Antibody variants against a Micromonospora YbaB/EbfC protein

The target is a YbaB/EbfC family DNA-binding protein from Micromonospora. The site is a mostly helical surface of mixed nonpolar and polar side chains, together with a neighbouring strand and loop.

Target sequence: MNVESLRRICDDMVAAMTRAVEFAERAPHTEYEATSPGGEVTVRVSGAKELLEIQIDRRAKRTVDNLTLGELVTQTIRSAELLADDARAQLLDGTSIGGFAVGDVLRDPGELLSRFQPSR

Starting antibody Fv: VH: QITLKESGPTLVKPTQTLTLTCSFSGFSLGTPNVEAGWIRQPPGKALEWLALILQRRKGLHTTSLKTRLTISKDTSKNQVVLTMTNMDPVDTATYYCARMRKEEGIVFGPFDIWGQGTTVTVSS VL: ELVLTQPPSVSAAPGQKVTISCSGSSSTFEILLVSWYQQLPGTAPKLLIYDNKPASSGIPDRFSGSKSGTSATLGITGLQTGDEADYYCGTGDFPNFAYVFGGGTELTVL

Predicted starting complex, target first:
């Protein structure tokens, strides 16, 4: 191991930590919205996957039964979370440390943030 | 005019990795509410969906082939790439790339524009 | 996981009307939006119908879609020999985050 390789690894780590902190700080303030296929249910979550709002179209009560509506709400929540995951995947694109992908570290930014107890 | 064109090898040997590229013309992959996917069709058989790359780079893959498929995109080259490992003669098919146009917030829409397809034969 | 079932083949004479069915394997299909694709011999599929409406203004009026319960239907009136093709239904399987095609229906115009 030479000094140049070690320095590059350290620089990559600093850059990755900076991106992780920035993502964790922004995540609660970004929003992602998903809608069921027929427009019956709309859900908003934060980038930290906090459930912010569920909207049910008034006509959905007349066109779908209660069991189906419950399933729609559940799956629409999963869809909103998918969009938040897609945004995280975009952030992770091209990030590495010494050829090591940092995707697993950034997959849970809330856990990383809580571990360091950063100021707000 | 919007066109999609598949490119890659037409013959691969069993166990090799297939890499197919879809090039978009007349349209930017960065356009909101448009995504790209791959569908294959073995000779004389039905269409089989393989993968979809979401707006911001998360891939969705057919369950039966999930461990063999990787989908990615390069917006600077306006290209989508499918990689399929451990090819077998049963994977012989025409491979299509296609654009999915969806409404905001809805995960799926129809495949509204298709490439012409590229035929890949897997044999010794 | 959702399976879409279509009849393997249908046939009718020129000028007549035909319907092609697409049945979903679960009640989940009731909430999904269905697409219909036409694949002429030797060509790539082409989108005809999405959510029971023509996909574009270039789709002839004689193609129509409908859906009730776990079944969707493509209707073709005024059949022409140029309509001989394979027809596929497709939908996003919303709960499983996967796209699904039916097995296809070969239309023969006799």
């Amino acid at each position: 191991m030479n000094v140049e390789s070690l320095r590059r690894i350290c620089d990559d780590m600093v850059a990755a930590m900076t991106r992780a902190v920035e993502f964790a700080e922004r995540a609660p303030h970004t929003e992602y919205e998903a809608t069921s296929p027929g427009g019956e249910v709309t859900v908003r979550v934060s980038g930290a996957k906090e459930l912010l709002e569920i909207q049910i179209d008034r006509r959905a009560k007349r066109t779908v039964d209660n069991l189906t509506l419950g399933e729609l709400v559940t799956q629409t929540i999963r869809s909103a979370e998918l969009l938040a995951d897609d945004a995280r995947a975009q952030l992770l694109d091209g990030t590495s440390i010494g050829g090591f992908a940092v995707g697993d570290v950034l997959r849970d930014p809330g856990e990383l943030l809580s571990r360091f107890q950063p100021s707000r | 005019q919007i066109t999609l064109k598949e490119s890659g090898p037409t013959l691969v040997k069993p166990t090799q990795t297939l890499t197919l590229t879809c090039s978009f013309s007349g349209f930017s992959l960065g356009t909101p509410n448009v995504e790209a996917g791959w569908i294959r069709q073995p000779p004389g058989k039905a269409l089989e969906w393989l993968a979809l790359i979401l707006q911001r780079r998360k891939g969705l893959h057919t369950t039966s082939l999930k461990t063999r498929l990787t989908i990615s995109k390069d917006t600077s080259k306006n290209q989508v790439v499918l990689t399929m490992t451990n090819m077998d003669p049963v994977d012989t098919a025409t491979y299509y790339c296609a654009r999915m146009r969806k409404e905001e917030g809805i995960v799926f829409g129809p495949f509204d524009i298709w490439g012409q397809g590229t035929t890949v034969t897997v044999s010794s | 996981e959702l399976v879409l079932t279509q009849p393997p083949s249908v046939s009718a004479a020129p000028g007549q009307k035909v319907t092609i069915s697409c049945s979903g394997s679960s009640s989940t299909f009731e909430i999904l939006l269905v697409s219909w694709y036409q694949q002429l011999p030797g060509t790539a599929p082409k989108l005809l119908i999405y959510d029971n409406k023509p996909a574009s203004s270039g789709i002839p009026d004689r193609f129509s879609g409908s859906k009730s319960g776990t079944s969707a239907t493509l209707g073709i009136t005024g059949l022409q020999t140029g309509d001989e093709a394979d027809y596929y239904c497709g939908t996003g399987d919303f709960p499983n985050f996967a796209y699904v095609f039916g097995g296809g229906t070969e239309l023969t115009v006799l």

Binder residues are marked HC for the heavy chain or LC for the light chain, and numbering is sequential along each chain shown. All structures and outcomes here come from computation, not from laboratory measurement. Each round edits the working design, the best variant so far, and is judged against it.

What happens with F to D at position 97 of the LC, where the phenylalanine in CDR-L3 lies against target R78, S79 and L82? The edit is predicted to be harmful, and the starting sequence remains the working design. The variant cannot be placed reliably on the target, so its contacts are unknown. Aspartate might seem a natural partner for target R78, but a short, charged side chain is probably a poor substitute for a ring covering target L82.

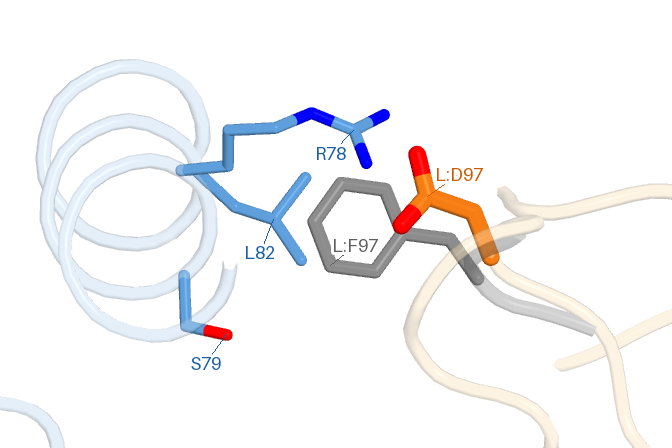
LC F to D at position 97, overlaid on the earlier pose, with the old side chain gray, the new one orange and target R78, S79 and L82 blue. Only one of the repeated predictions is pictured each time, with dashes for its possible hydrogen bonds; the description keeps to bonds found in a majority of the models.

How does F to Y at position 97 of the LC fare, replacing the same ring beside target R78, S79 and L82? This variant is predicted to bind more weakly, so the phenylalanine stays. Again no dependable binding arrangement emerges. Tyrosine adds only a hydroxyl, which suggests that this spot has little tolerance for a polar group, since burying one without a partner is costly.

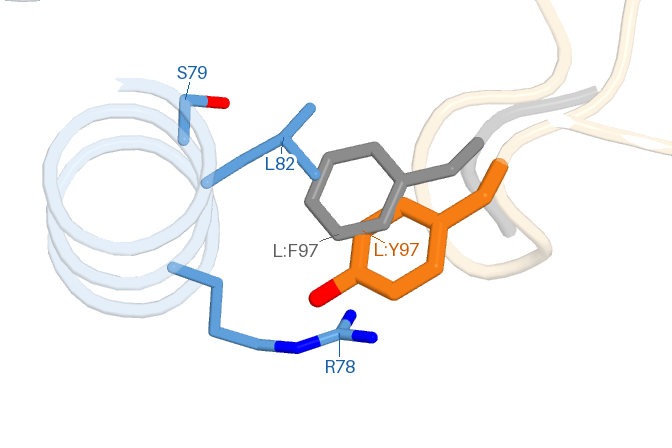
LC F to Y at position 97, overlaid on the earlier pose, beside target R78, S79 and L82.

In CDR-H2, HC R57 makes a backbone hydrogen bond to target D86 and rests against target D93, forming a salt bridge with it. What follows from R to G at position 57 of the HC? The edit is predicted to be helpful and enters the working design. Glycine keeps the backbone bond and gives up the salt bridge, while LC F94 gains contact with target S36. An exposed salt bridge is often worth little, and glycine may let the loop settle more comfortably around target D86.

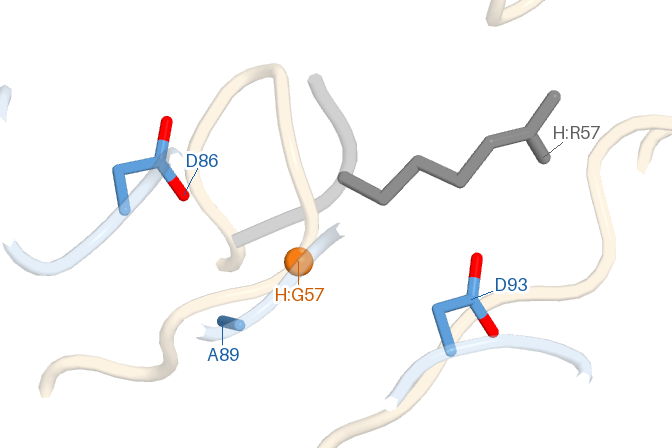
HC R to G at position 57, with target D86, A89 and D93.

What is the effect of combining R to D at position 56 of the HC with P to Q at position 95 of the LC? The arginine lies along target D86, A87 and Q90, with a backbone hydrogen bond to that aspartate, and the proline touches target Q75. The result is a large predicted loss, and neither edit is kept. The modelled complex is too uncertain to read. A negative charge near target D86 could be repelled, and removing proline could loosen CDR-L3, but the two effects cannot be separated.

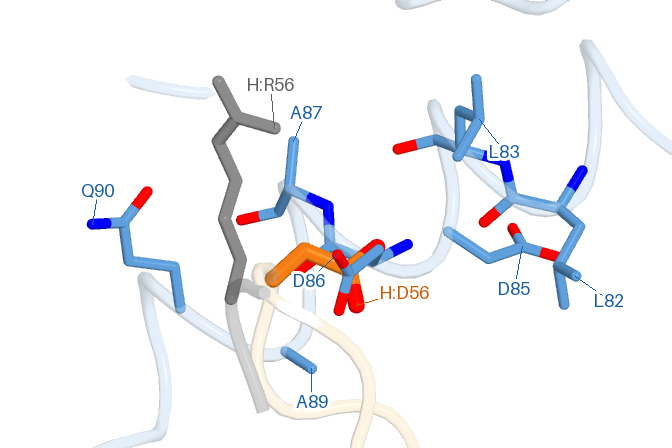
HC R to D at position 56, overlaid on the earlier pose, with target residues including D86, A87 and Q90.

HC V107 in CDR-H3 sits against target L82. How does V to M at position 107 of the HC turn out? It is predicted to be harmful, so the working design retains valine. Methionine reaches target S79 as well as L82, but HC L60 loses its own contact with that leucine. The longer, more flexible side chain may disturb the packing that its neighbours share.

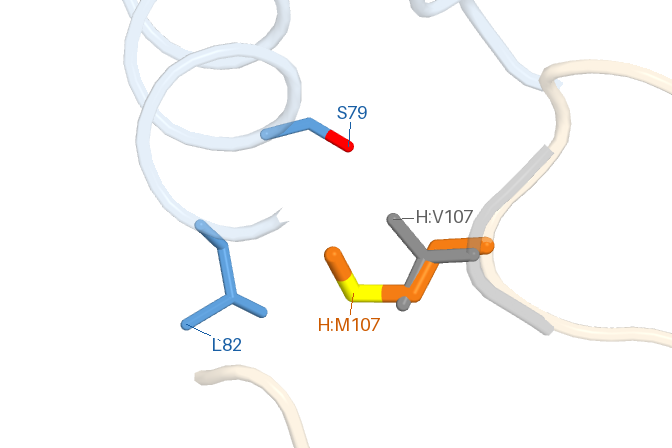
HC V to M at position 107, with target S79 and L82.

What comes of L to S at position 54 and K to W at position 58, both in the HC? The leucine contacts target L82 and D86, while the lysine runs along target L82, D85 and D86 and makes a backbone hydrogen bond to the last. The variant is predicted to bind much more weakly and is set aside. It has no trustworthy placement on the target. Serine may remove useful nonpolar cover from target L82, or tryptophan may be too bulky, and this round does not show which matters.

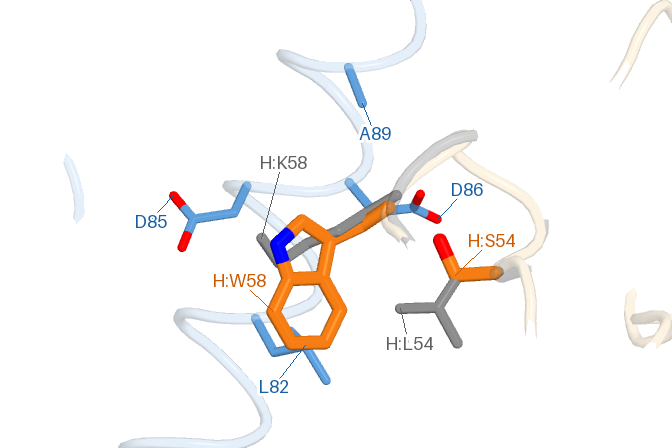
HC L to S at position 54 and K to W at position 58, overlaid on the earlier pose, with target L82, D85, D86 and A89.

How does the design respond to R to K at position 56 and G to A at position 105, both in the HC? The arginine meets target D86, A87 and Q90, and the glycine in CDR-H3 forms a backbone-to-backbone hydrogen bond with target T35. Together the edits are predicted to be very harmful, and the working design stays as it is. No reliable contacts can be assigned. Lysine preserves the charge, so any harm at HC position 56 would point to arginine's shape or reach, but the alanine could also be responsible.

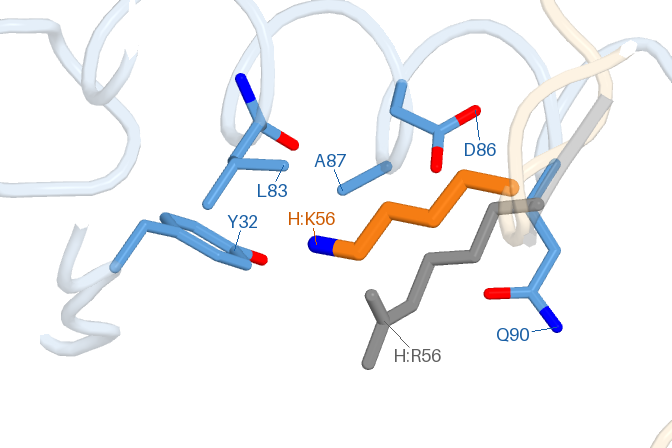
HC R to K at position 56, overlaid on the earlier pose, with target Y32, L83, D86, A87 and Q90.

LC F94 in CDR-L3 lies between target S36 and P37 in the loop and target Q75 and T76 in the helix. What does F to Y at position 94 of the LC do? It brings a large predicted gain and is carried forward. Tyrosine stays against target P37 and Q75 and adds a backbone hydrogen bond with the glutamine, while HC V107 now reaches target S79. A ring with a polar tip plausibly suits this partly polar surface and may improve how the neighbouring loops sit.

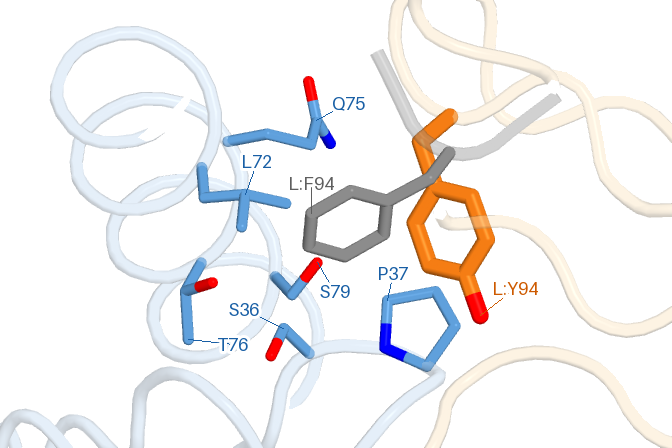
LC F to Y at position 94, with target S36, P37, L72, Q75, T76 and S79.

And what of Y to V at position 94 of the LC, replacing the tyrosine that now meets target P37 and Q75? This is a large predicted loss, so tyrosine remains. Where the variant would sit is unclear. A short, branched side chain probably cannot span the gap between the target's loop and helix as either aromatic ring can.

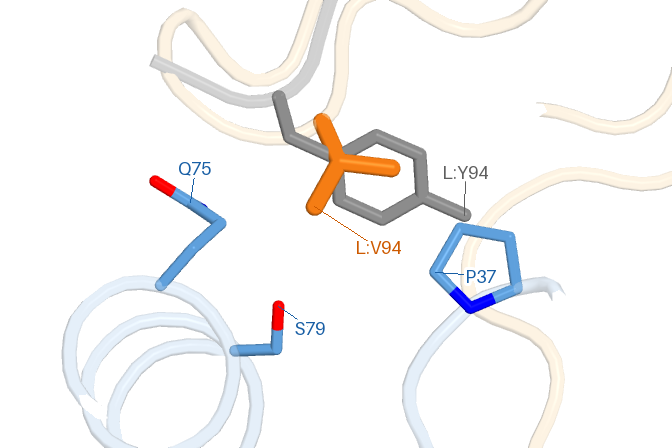
LC Y to V at position 94, overlaid on the earlier pose, with target P37, Q75 and S79.

LC L32 in CDR-L1 only grazes target P37. What happens with L to T at position 32 of the LC? The edit is predicted to be harmless but brings no advantage, and it is not kept. Threonine brushes the same proline just as lightly, and a backbone hydrogen bond appears between HC G57 and target R107 without changing the outcome. The edited side chain seems too peripheral for this swap to matter.

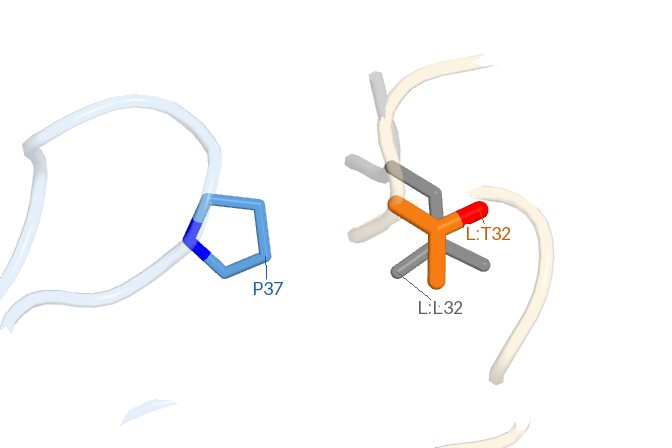
LC L to T at position 32, with target P37.

How does P to K at position 95 of the LC compare, given that the proline has only glancing contact with target Q75 in the current working design? Predicted binding is about the same, and proline stays. Lysine finds no lasting partner on the target. Proline therefore appears dispensable here, which hints that the HC edit caused the loss when HC R56 and LC P95 changed together, although that round used a different replacement and background.

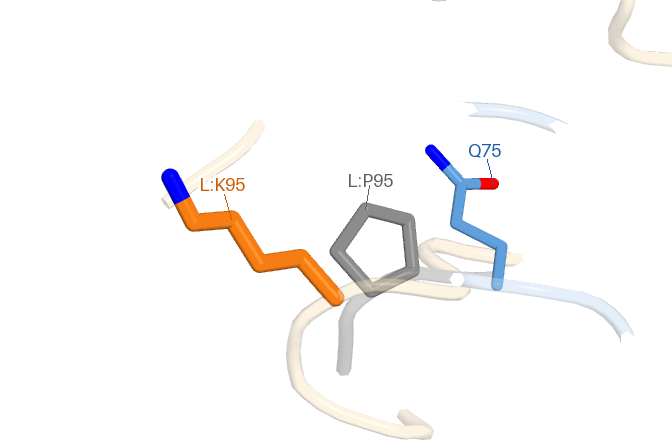
LC P to K at position 95, with target Q75.

What results from G to N at position 105 of the HC, where glycine pairs its backbone with that of target T35? The edit is predicted to be harmless, with no clear gain, and the working design keeps glycine. Asparagine preserves the backbone bond, touches target E33 and A34, and hydrogen bonds to the glutamate. These exposed polar contacts may merely replace similar ones with water. The position can evidently hold a side chain, so the earlier loss involving alanine does not show a strict need for glycine.

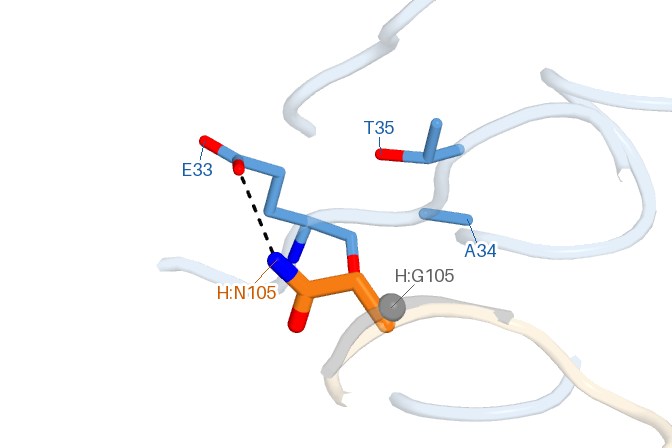
HC G to N at position 105, with target E33, A34 and T35.

What if K to Y at position 58 of the HC accompanies F to L at position 97 of the LC? The lysine contacts target L82, D85 and D86, and the phenylalanine contacts target R78, S79 and L82. There is little predicted change, and neither edit is adopted. Tyrosine keeps the lysine's contacts, including the backbone bond, and adds target A89, while leucine touches only target L82. The edits may each be neutral or may offset one another. Either reading fits a preference for a nonpolar residue at LC position 97.

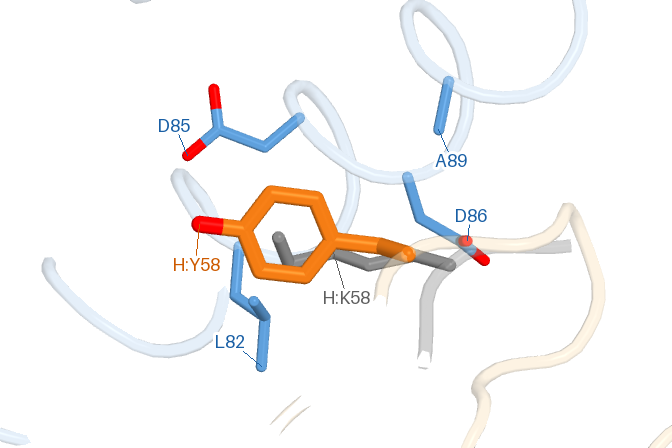
HC K to Y at position 58, with target L82, D85, D86 and A89.

How do K to Q at position 58 of the HC and I to Y at position 31 of the LC fare together? The lysine lies along target L82, D85 and D86, and the isoleucine in CDR-L1 touches target L72. The variant is predicted to bind more tightly and becomes the working design. Glutamine contacts only target D86, retaining the backbone bond, while tyrosine spreads across target E40, V64, T68 and L72. The ring's wider coverage is a plausible source of the gain, but neither edit is tested alone.

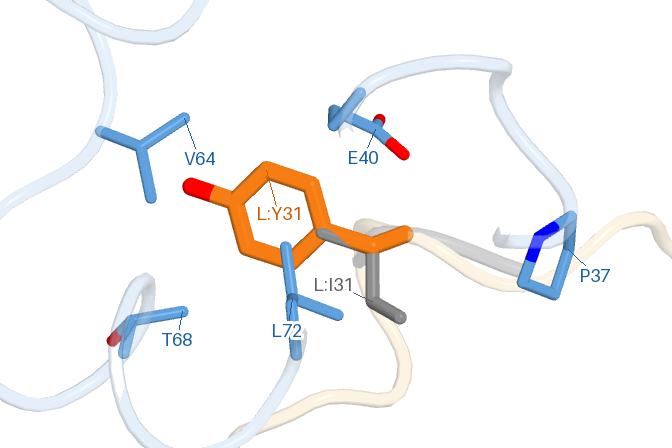
LC I to Y at position 31, with target P37, E40, V64, T68 and L72.

What follows from Q to K at position 58 of the HC with P to Y at position 95 of the LC? The glutamine touches target D86 and makes a backbone hydrogen bond to it, while the proline now rests on target Q75 and has a backbone hydrogen bond to target R78. Predicted binding is essentially unchanged, so the working design stands. Lysine regains target L82 and D85, and tyrosine only skims target Q75 and R78. Unless these edits cancel out, lysine and glutamine serve about equally well, which would point to LC Y31 as the source of the preceding gain.

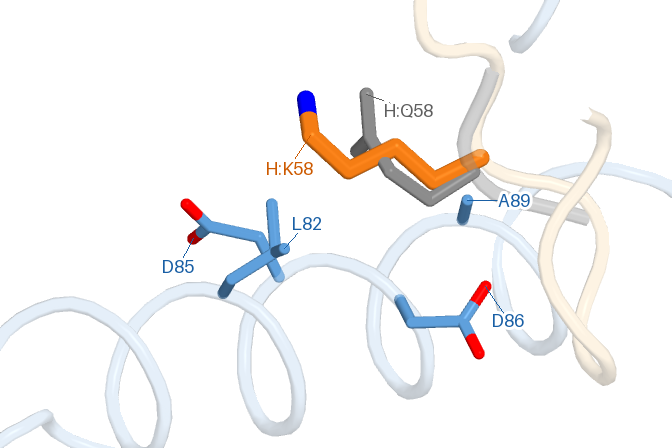
HC Q to K at position 58, with target L82, D85, D86 and A89.

The best design of the series carries R to G at position 57 and K to Q at position 58 in the HC, with I to Y at position 31 and F to Y at position 94 in the LC. It is predicted to bind much more tightly than the start, and its interface is modelled with confidence.

Final sequence: VH: QITLKESGPTLVKPTQTLTLTCSFSGFSLGTPNVEAGWIRQPPGKALEWLALILQRGQGLHTTSLKTRLTISKDTSKNQVVLTMTNMDPVDTATYYCARMRKEEGIVFGPFDIWGQGTTVTVSS VL: ELVLTQPPSVSAAPGQKVTISCSGSSSTFEYLLVSWYQQLPGTAPKLLIYDNKPASSGIPDRFSGSKSGTSATLGITGLQTGDEADYYCGTGDYPNFAYVFGGGTELTVL

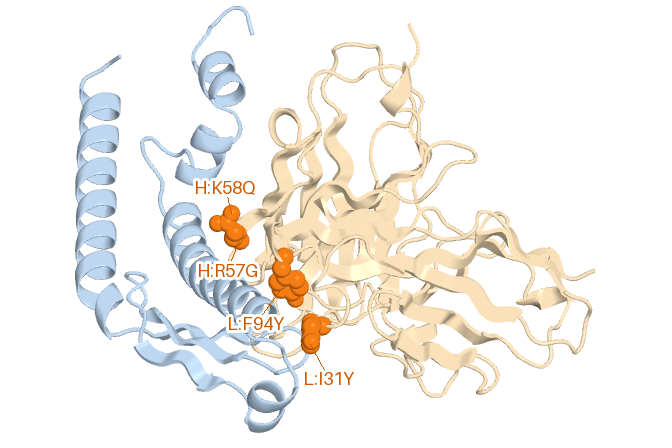
The whole final complex, with the target pale blue, the binder pale orange and the side chains that differ from the start as orange spheres.

Against this target, the predictions favor nonpolar cover around target L82, supplied by HC L54, HC L60, HC V107 and LC F97. They favor an aromatic ring at LC position 94 between target P37 and Q75, with tyrosine well ahead of phenylalanine, and probably another tyrosine at LC position 31 reaching toward target V64, T68 and L72. Backbone hydrogen bonds tie HC positions 56 to 58 to target D86, and HC position 105 to target T35. Within that arrangement, glycine is preferred to arginine at HC position 57, and HC R56 is best retained, although it is only ever changed alongside another residue.

HC positions 58 and 105 and LC positions 32 and 95 appear to allow some variety. The predictions argue against aspartate or tyrosine at LC position 97, a small side chain such as valine at LC position 94, methionine at HC position 107, and serine at HC position 54 paired with tryptophan at HC position 58. They also caution against valuing a salt bridge or an extra contact for its own sake, because a side chain's fit with its neighbours seems to matter more.